Student: The target is an (S)-ureidoglycine aminohydrolase cupin domain-containing protein, with this sequence: MVKATVMSDATTADPGKHILKSTSTTPGQTEVSQGLWGGNGLRTGIWEVTPGTFTSTRDGYNEICQILSGTATITESNGNSFDIGPGSLFVTPAGWEGTWTIHTTLRKMWVVQDISGAVD

The starting antibody Fv, numbered sequentially along each chain, is: VH: QVQLQQSGPRLVRPSQTLSLTCAISGDSVGNSFRIWSWIRQSPSRGLEWLGRTSYRSKWYNDYAVSVKSRITVNPDTSRNQFTLQLNSVTPEDTALYYCARERPVPASPILVYWGQGTLVTVSS VL: QSALTQPASVSGSPGQSITISCTGTSSDDVNMNYVSWYQQHPDKAPKVLLYDVSWRPSGVSSRFSGSKSGNTASLTISGLQAEDQADYHCSSATISSYDVFGGGTKLTVL

Modelled complex:
Amino acid sequence: MVKATVMSDATTADPGKHILKSTSTTPGQTEVSQGLWGGNGLRTGIWEVTPGTFTSTRDGYNEICQILSGTATITESNGNSFDIGPGSLFVTPAGWEGTWTIHTTLRKMWVVQDISGAVD
Amino acid sequence: QVQLQQSGPRLVRPSQTLSLTCAISGDSVGNSFRIWSWIRQSPSRGLEWLGRTSYRSKWYNDYAVSVKSRITVNPDTSRNQFTLQLNSVTPEDTALYYCARERPVPASPILVYWGQGTLVTVSS
Amino acid sequence: QSALTQPASVSGSPGQSITISCTGTSSDDVNMNYVSWYQQHPDKAPKVLLYDVSWRPSGVSSRFSGSKSGNTASLTISGLQAEDQADYHCSSATISSYDVFGGGTKLTVL
Repeated sequence: MVKATVMSDATTADPGKHILKSTSTTPGQTEVSQGLWGGNGLRTGIWEVTPGTFTSTRDGYNEICQILSGTATITESNGNSFDIGPGSLFVTPAGWEGTWTIHTTLRKMWVVQDISGAVD
Repeated sequence: QVQLQQSGPRLVRPSQTLSLTCAISGDSVGNSFRIWSWIRQSPSRGLEWLGRTSYRSKWYNDYAVSVKSRITVNPDTSRNQFTLQLNSVTPEDTALYYCARERPVPASPILVYWGQGTLVTVSS
Repeated sequence: QSALTQPASVSGSPGQSITISCTGTSSDDVNMNYVSWYQQHPDKAPKVLLYDVSWRPSGVSSRFSGSKSGNTASLTISGLQAEDQADYHCSSATISSYDVFGGGTKLTVL
């Protein structure tokens, strides 16, 4: 039987223990991801990160996300920047490169669609 | 495609500095969305991450606590390579050393591109 | 010591399924949501099989699958083949280190 998977309150759910943000340029910045569901190159979950700056790429996948809490400034590799906060909905398509500067602890829901499946 | 080619001596005496080089083709050490790492492997310790370098308007380095007092990772944009220096080596530093490039994935980066490995023996 | 514990060895016969475990230690530092698995044949660098517990990169056989229950991640290899004989390493991250590895598991195909 195929059943729905639900996270009743993504904004307040406990995503687990934070770990160091590997792409961070801010000493001590941490993150945590909690997957909810996935299959066939598609998955979704929540993610949380503490204040600081990190680099981010979309190598072989698209990401759709909505900010649940916290604020940040996104700076794209072409120099464009924009602010995000609760309610912001945006897409970073495959090939996207950019930097996130987190101003207050930020949480997002995310949907990732793997378009090549490649890890290169 | 990205390839990592290692070079450096295979025998180092105790108290000396171990120095290894990783030459990059198919990418740039100065690419601001890449992270370049050194890992070692020994029978007693298994795989052990040592440190990394990355460029984002300036160079950033992070080192494993176990070696941070002795390690330096140096990028070289003109030769498109990065080096490992580990000072004051002891026989416990005998290991197979790898360079690698991290590939960020949705939650965490993974080590996809590895050099061929360099076995370094530290002994008198 | 490693924050991740793996059995030293496992064995299986061709066609069987085997499972290799990776358990976070009593330390609160390790988040098992971030477990990756690497395969390493003799004299070769490790090759990533899975990341984020269960995600399989393109080019990796669907015979490899991953799961997690509590503080233990598992790599399952179905339809075991001779070329699966190798060392298998789990890895994750902590609040104090970007990459930590388990001790490795030698898989013998009988």

Tutor: Every structure and outcome here is a computer prediction, not a laboratory measurement.

Student: The first trial is L:D28F, in the light chain's CDR-L1, where the aspartate's backbone hydrogen-bonds to target K17. What happens?

Tutor: It scores about level with the start, which remains the current lead. Phenylalanine finds no lasting contact, so that bond seems dispensable, though new hydrogen bonds elsewhere may compensate.

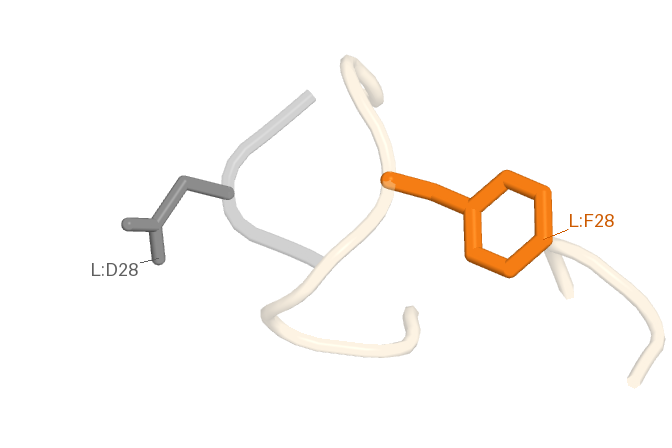
L:D28F, with the old binder overlaid on the new pose, the old side chain gray and the new orange; target residues, blue in close-ups, are too distant to appear. Each close-up shows one of several predicted models, with close polar atoms joined by dashes; only those that persist from model to model count as bonds in the text.

Student: What about L:N31L with L:T94Y? L:N31 hydrogen-bonds to target K17's backbone, and L:T94 pairs backbones with target L20.

Tutor: The calculation strongly disfavors the pair. No reliable pose emerges, so contacts cannot explain why, and neither mutation can be singled out.

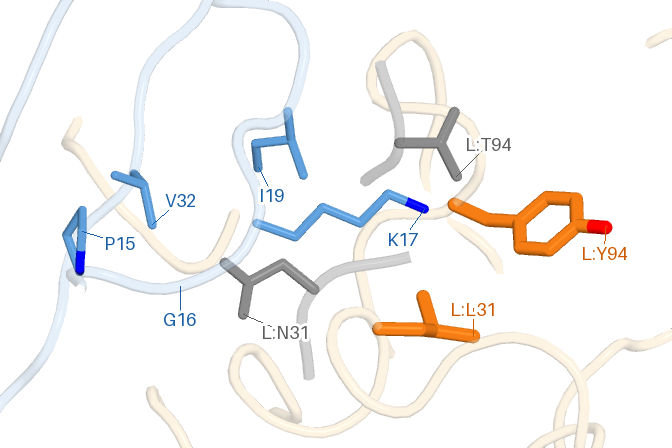
L:N31L and L:T94Y beside target P15, G16, K17, I19 and V32.

Student: L:S96N changes a CDR-L3 serine that only grazes target L20.

Tutor: The predicted effect is positive, and this becomes the current lead. Asparagine rests against L20, probably because its longer side chain reaches further.

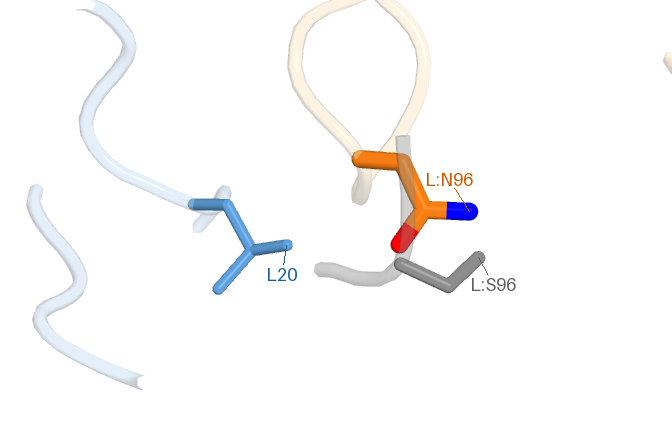
L:S96N beside target L20.

Student: And L:N33T? This asparagine hydrogen-bonds to the backbone of target P15 and S33.

Tutor: It scores below the current lead. Threonine loses those bonds and merely brushes S33; its short, branched side chain probably cannot reach where the amide does.

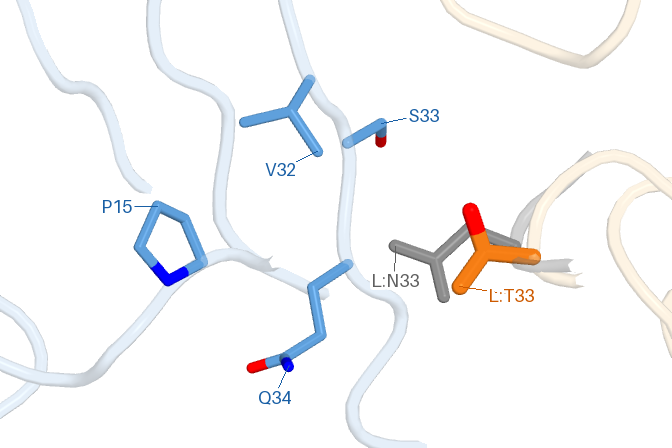
L:N33T with target P15, V32, S33 and Q34.

Student: L:S97E replaces a serine lying against target L20.

Tutor: That is computed to be unfavorable. Glutamate hardly meets L20, and neighboring L:I95 and L:N96 lose their backbone bond and packing with it. A charge beside this hydrophobic residue may unsettle the loop.

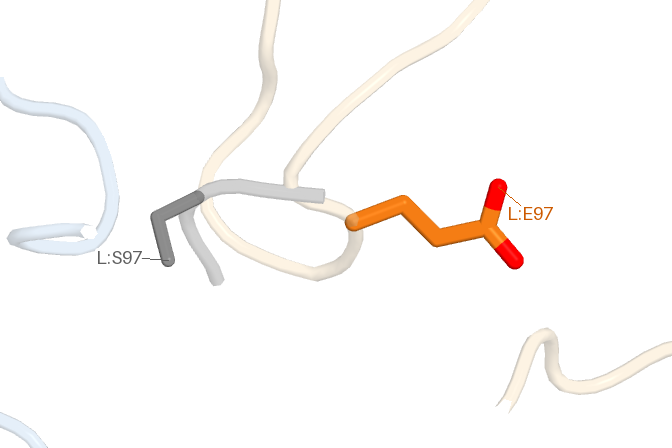
L:S97E, with the old binder overlaid on the new pose and no target residue in range.

Student: In the heavy chain's CDR-H2, H:R56 lies along target T23 to T25 and hydrogen-bonds to the backbone of S22, T23 and S24. What does H:R56E do?

Tutor: The variant is less likely to bind, by the model. The pose shifts, and glutamate keeps only packing against T23. It presumably suffers because it cannot donate hydrogen bonds to backbone carbonyls as arginine can.

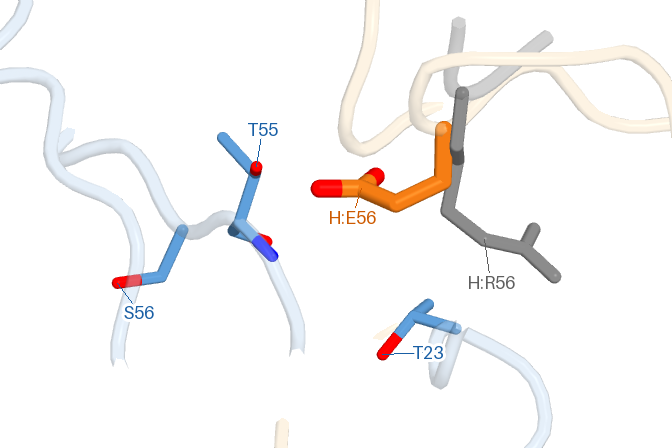
H:R56E near target T23, T55 and S56, with the old binder overlaid on the new pose.

Student: Next come L:Y34K and L:S58N together. The tyrosine contacts target I19 and bonds to S33's backbone; the serine hydrogen-bonds to target D114.

Tutor: They score far below the current lead. Losing the aromatic ring could matter, but with both mutations present and no trustworthy pose, the cause stays open.

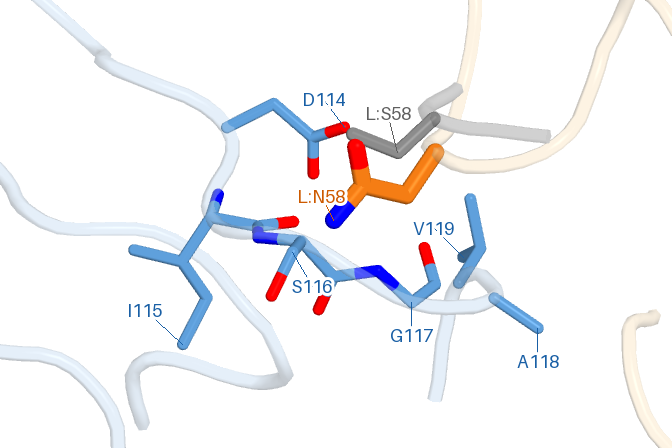
L:S58N near target D114 through V119, with the variant overlaid on the earlier pose.

Student: H:R52 now makes only marginal contact with target S22. How does H:R52S fare?

Tutor: The predicted effect is negative. Serine has no stable contact, H:R56 leaves target T25, and L:D52 loses its salt bridge to target R43. The arginine may help position its neighbors.

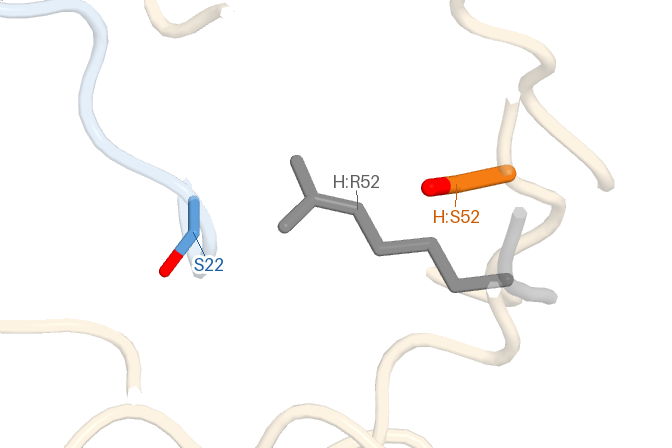
H:R52S beside target S22.

Student: H:R103I changes a CDR-H3 arginine that leans on target D59 and bonds to its backbone.

Tutor: It is disfavored by the calculation. Isoleucine only skims target V119 and D120, and CDR-L3 loses contacts with target L20. A nonpolar side chain cannot replace that hydrogen bond, which may contribute.

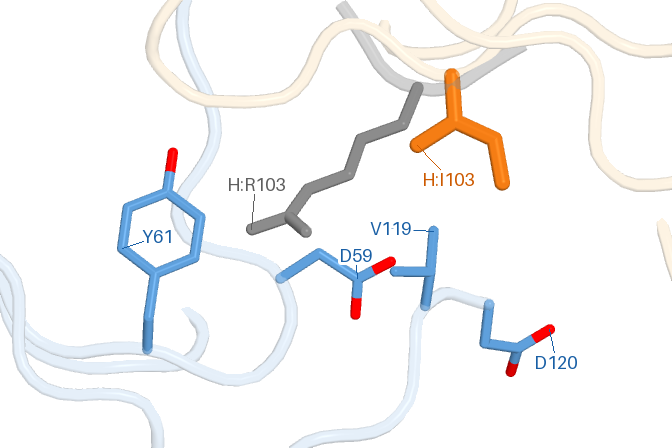
H:R103I with target D59, Y61, V119 and D120.

Student: What about L:D99L, where the CDR-L3 aspartate has no consistent target contact?

Tutor: It scores above the current lead and is carried forward with L:S96N. Leucine makes no consistent contact either, so direct contacts don't explain the gain. Perhaps a moderately sized nonpolar residue suits the loop better than a charge.

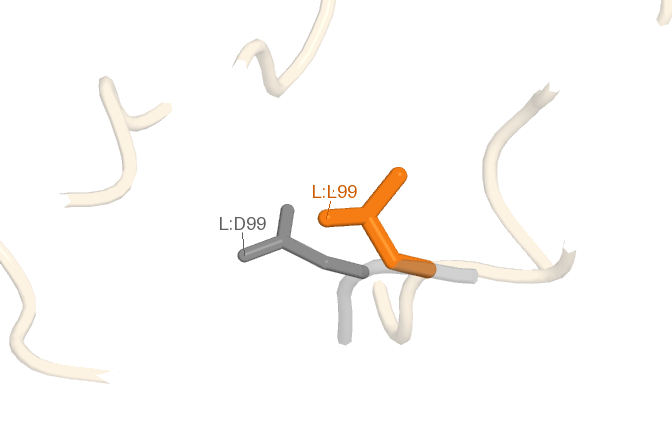
L:D99L, with no target residue near enough to draw.

Student: Then L:L99W puts tryptophan at that same noncontacting position.

Tutor: This is computed to be unfavorable, so leucine stays. Tryptophan also stays off the target, while H:R34 and H:R101 lose salt bridges to target D120. Its bulk may disturb nearby loops.

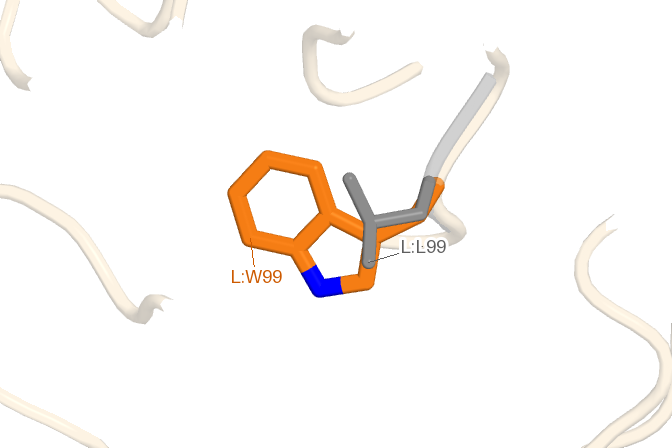
L:L99W, with no target residue in range.

Student: L:N96F replaces the asparagine resting against target L20.

Tutor: The prediction is essentially unchanged, and asparagine is kept. Phenylalanine also lies against L20, suggesting that reaching it matters more than polarity.

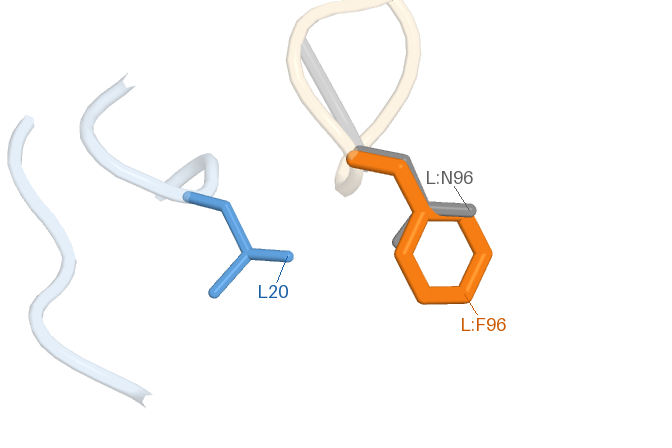
L:N96F beside target L20.

Student: How about L:D28G with L:T94A? In the current lead, these residues just brush target K17 and I19, respectively.

Tutor: The predicted effect is strongly negative. Glycine has no lasting contact, alanine still grazes I19, and L:N96 comes away from target L20. Such light contacts hardly explain the drop. Altered loop shape might, but neither mutation is tested alone.

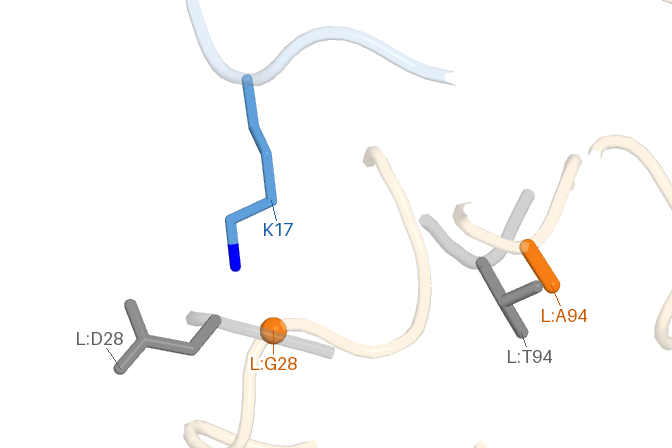
L:D28G and L:T94A with target K17.

Student: H:R101Y replaces an arginine salt-bridged to target D120.

Tutor: It scores about the same, and the current lead stands. Tyrosine loses the bridge and only skims target D59. The bridge appears expendable, or is offset by new L:W55 contacts with target G41 and L42.

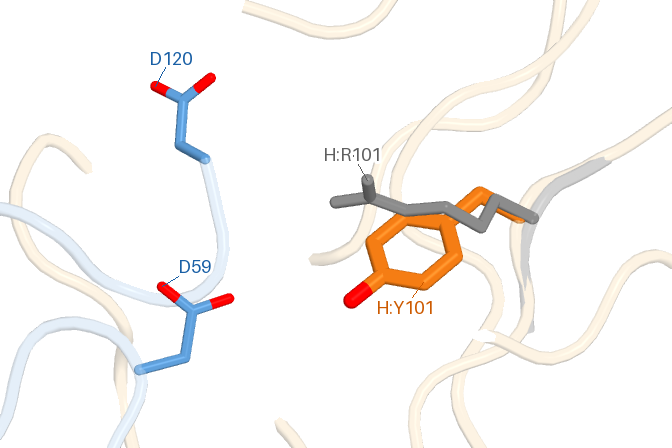
H:R101Y with target D59 and D120.

Student: And H:R56N? The arginine now bonds to the backbone of target S22 and S24 and contacts T23 and T25.

Tutor: By the model, this variant is much less likely to bind. Asparagine still bonds to backbone, at T23 and S24, but loses the S22 bond and the packing. Hydrogen bonding alone seems insufficient; arginine's length or charge probably counts too.

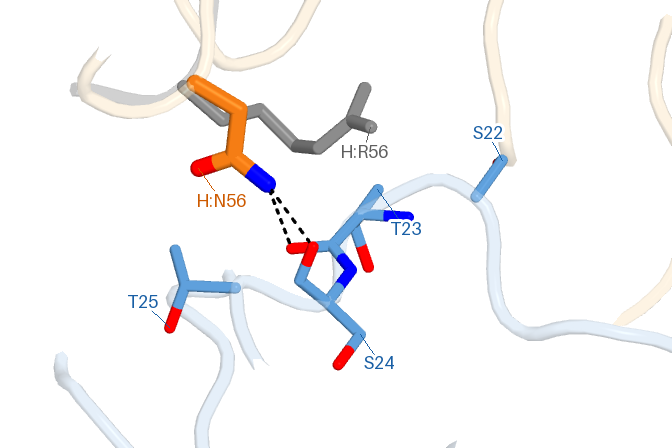
H:R56N with target S22, T23, S24 and T25.

Student: L:N31S comes with L:W55F. The asparagine bonds to target K17's backbone, and the CDR-L2 tryptophan covers target G35, W37, G38 and R43.

Tutor: The calculation favors the pair, and both join the current lead. Serine only brushes target K17 and I19, while phenylalanine keeps tryptophan's contacts and adds target W110. The smaller ring may fit this glycine-rich surface better, though the credit cannot be assigned to either mutation.

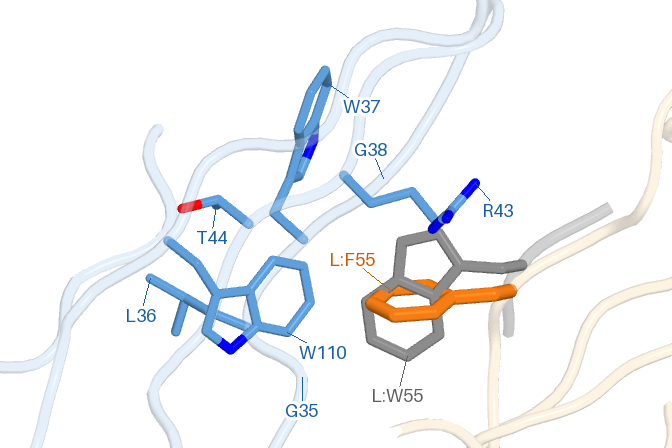
L:W55F with target G35 through G38, R43, T44 and W110.

Student: What of H:R56K with L:Y34F? The arginine bonds to target S22 and S24 and touches T23; the tyrosine contacts target I19 and S33, bonding to the latter's backbone.

Tutor: They are computed to be highly unfavorable. The pose changes, placing lysine against target T55 and T57, and phenylalanine against G35, G38 and R43. Though conservative, these mutations remove a guanidinium and a hydroxyl, either of which may anchor the earlier pose.

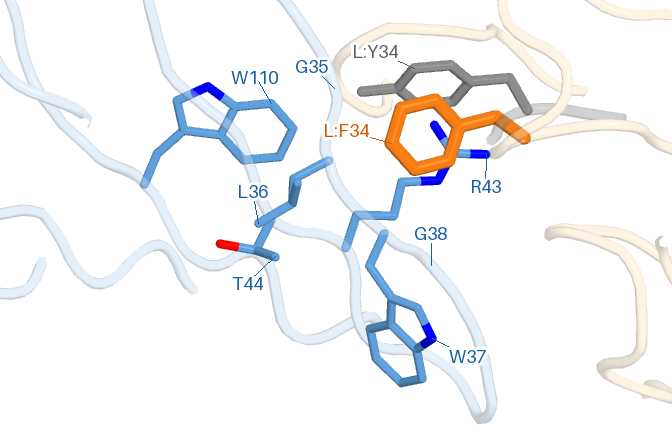
L:Y34F near target G35 through G38, R43, T44 and W110, with the old binder overlaid on the new pose.

Student: Which design is best overall?

Tutor: The one carrying L:N31S, L:W55F, L:S96N and L:D99L. It scores far above the start, with a confidently predicted interface: VH: QVQLQQSGPRLVRPSQTLSLTCAISGDSVGNSFRIWSWIRQSPSRGLEWLGRTSYRSKWYNDYAVSVKSRITVNPDTSRNQFTLQLNSVTPEDTALYYCARERPVPASPILVYWGQGTLVTVSS VL: QSALTQPASVSGSPGQSITISCTGTSSDDVSMNYVSWYQQHPDKAPKVLLYDVSFRPSGVSSRFSGSKSGNTASLTISGLQAEDQADYHCSSATINSYLVFGGGTKLTVL

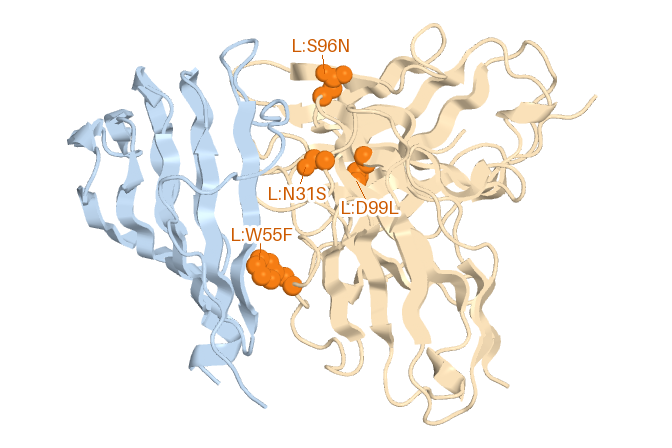
The final complex, with the target pale blue, the binder pale orange and side chains that differ from the start as orange spheres.

Student: So what does this target want from a binder?

Tutor: The predictions favor hydrogen bonds to its exposed backbone: arginine at H:56 for target S22 and S24, asparagine at L:33 for target P15 and S33, and probably tyrosine at L:34, which is only changed in pairs. For packing, they favor a residue long enough to reach target L20 at L:96, and the best design lays phenylalanine at L:55 on the surface around target W37 and W110. In supporting roles, they prefer arginines at H:52 and H:103, and leucine over aspartate or tryptophan at L:99.

They disfavor glutamate at H:56 or L:97, shorter side chains at H:56 or L:33, and the paired mutations that alter L:T94 together with CDR-L1.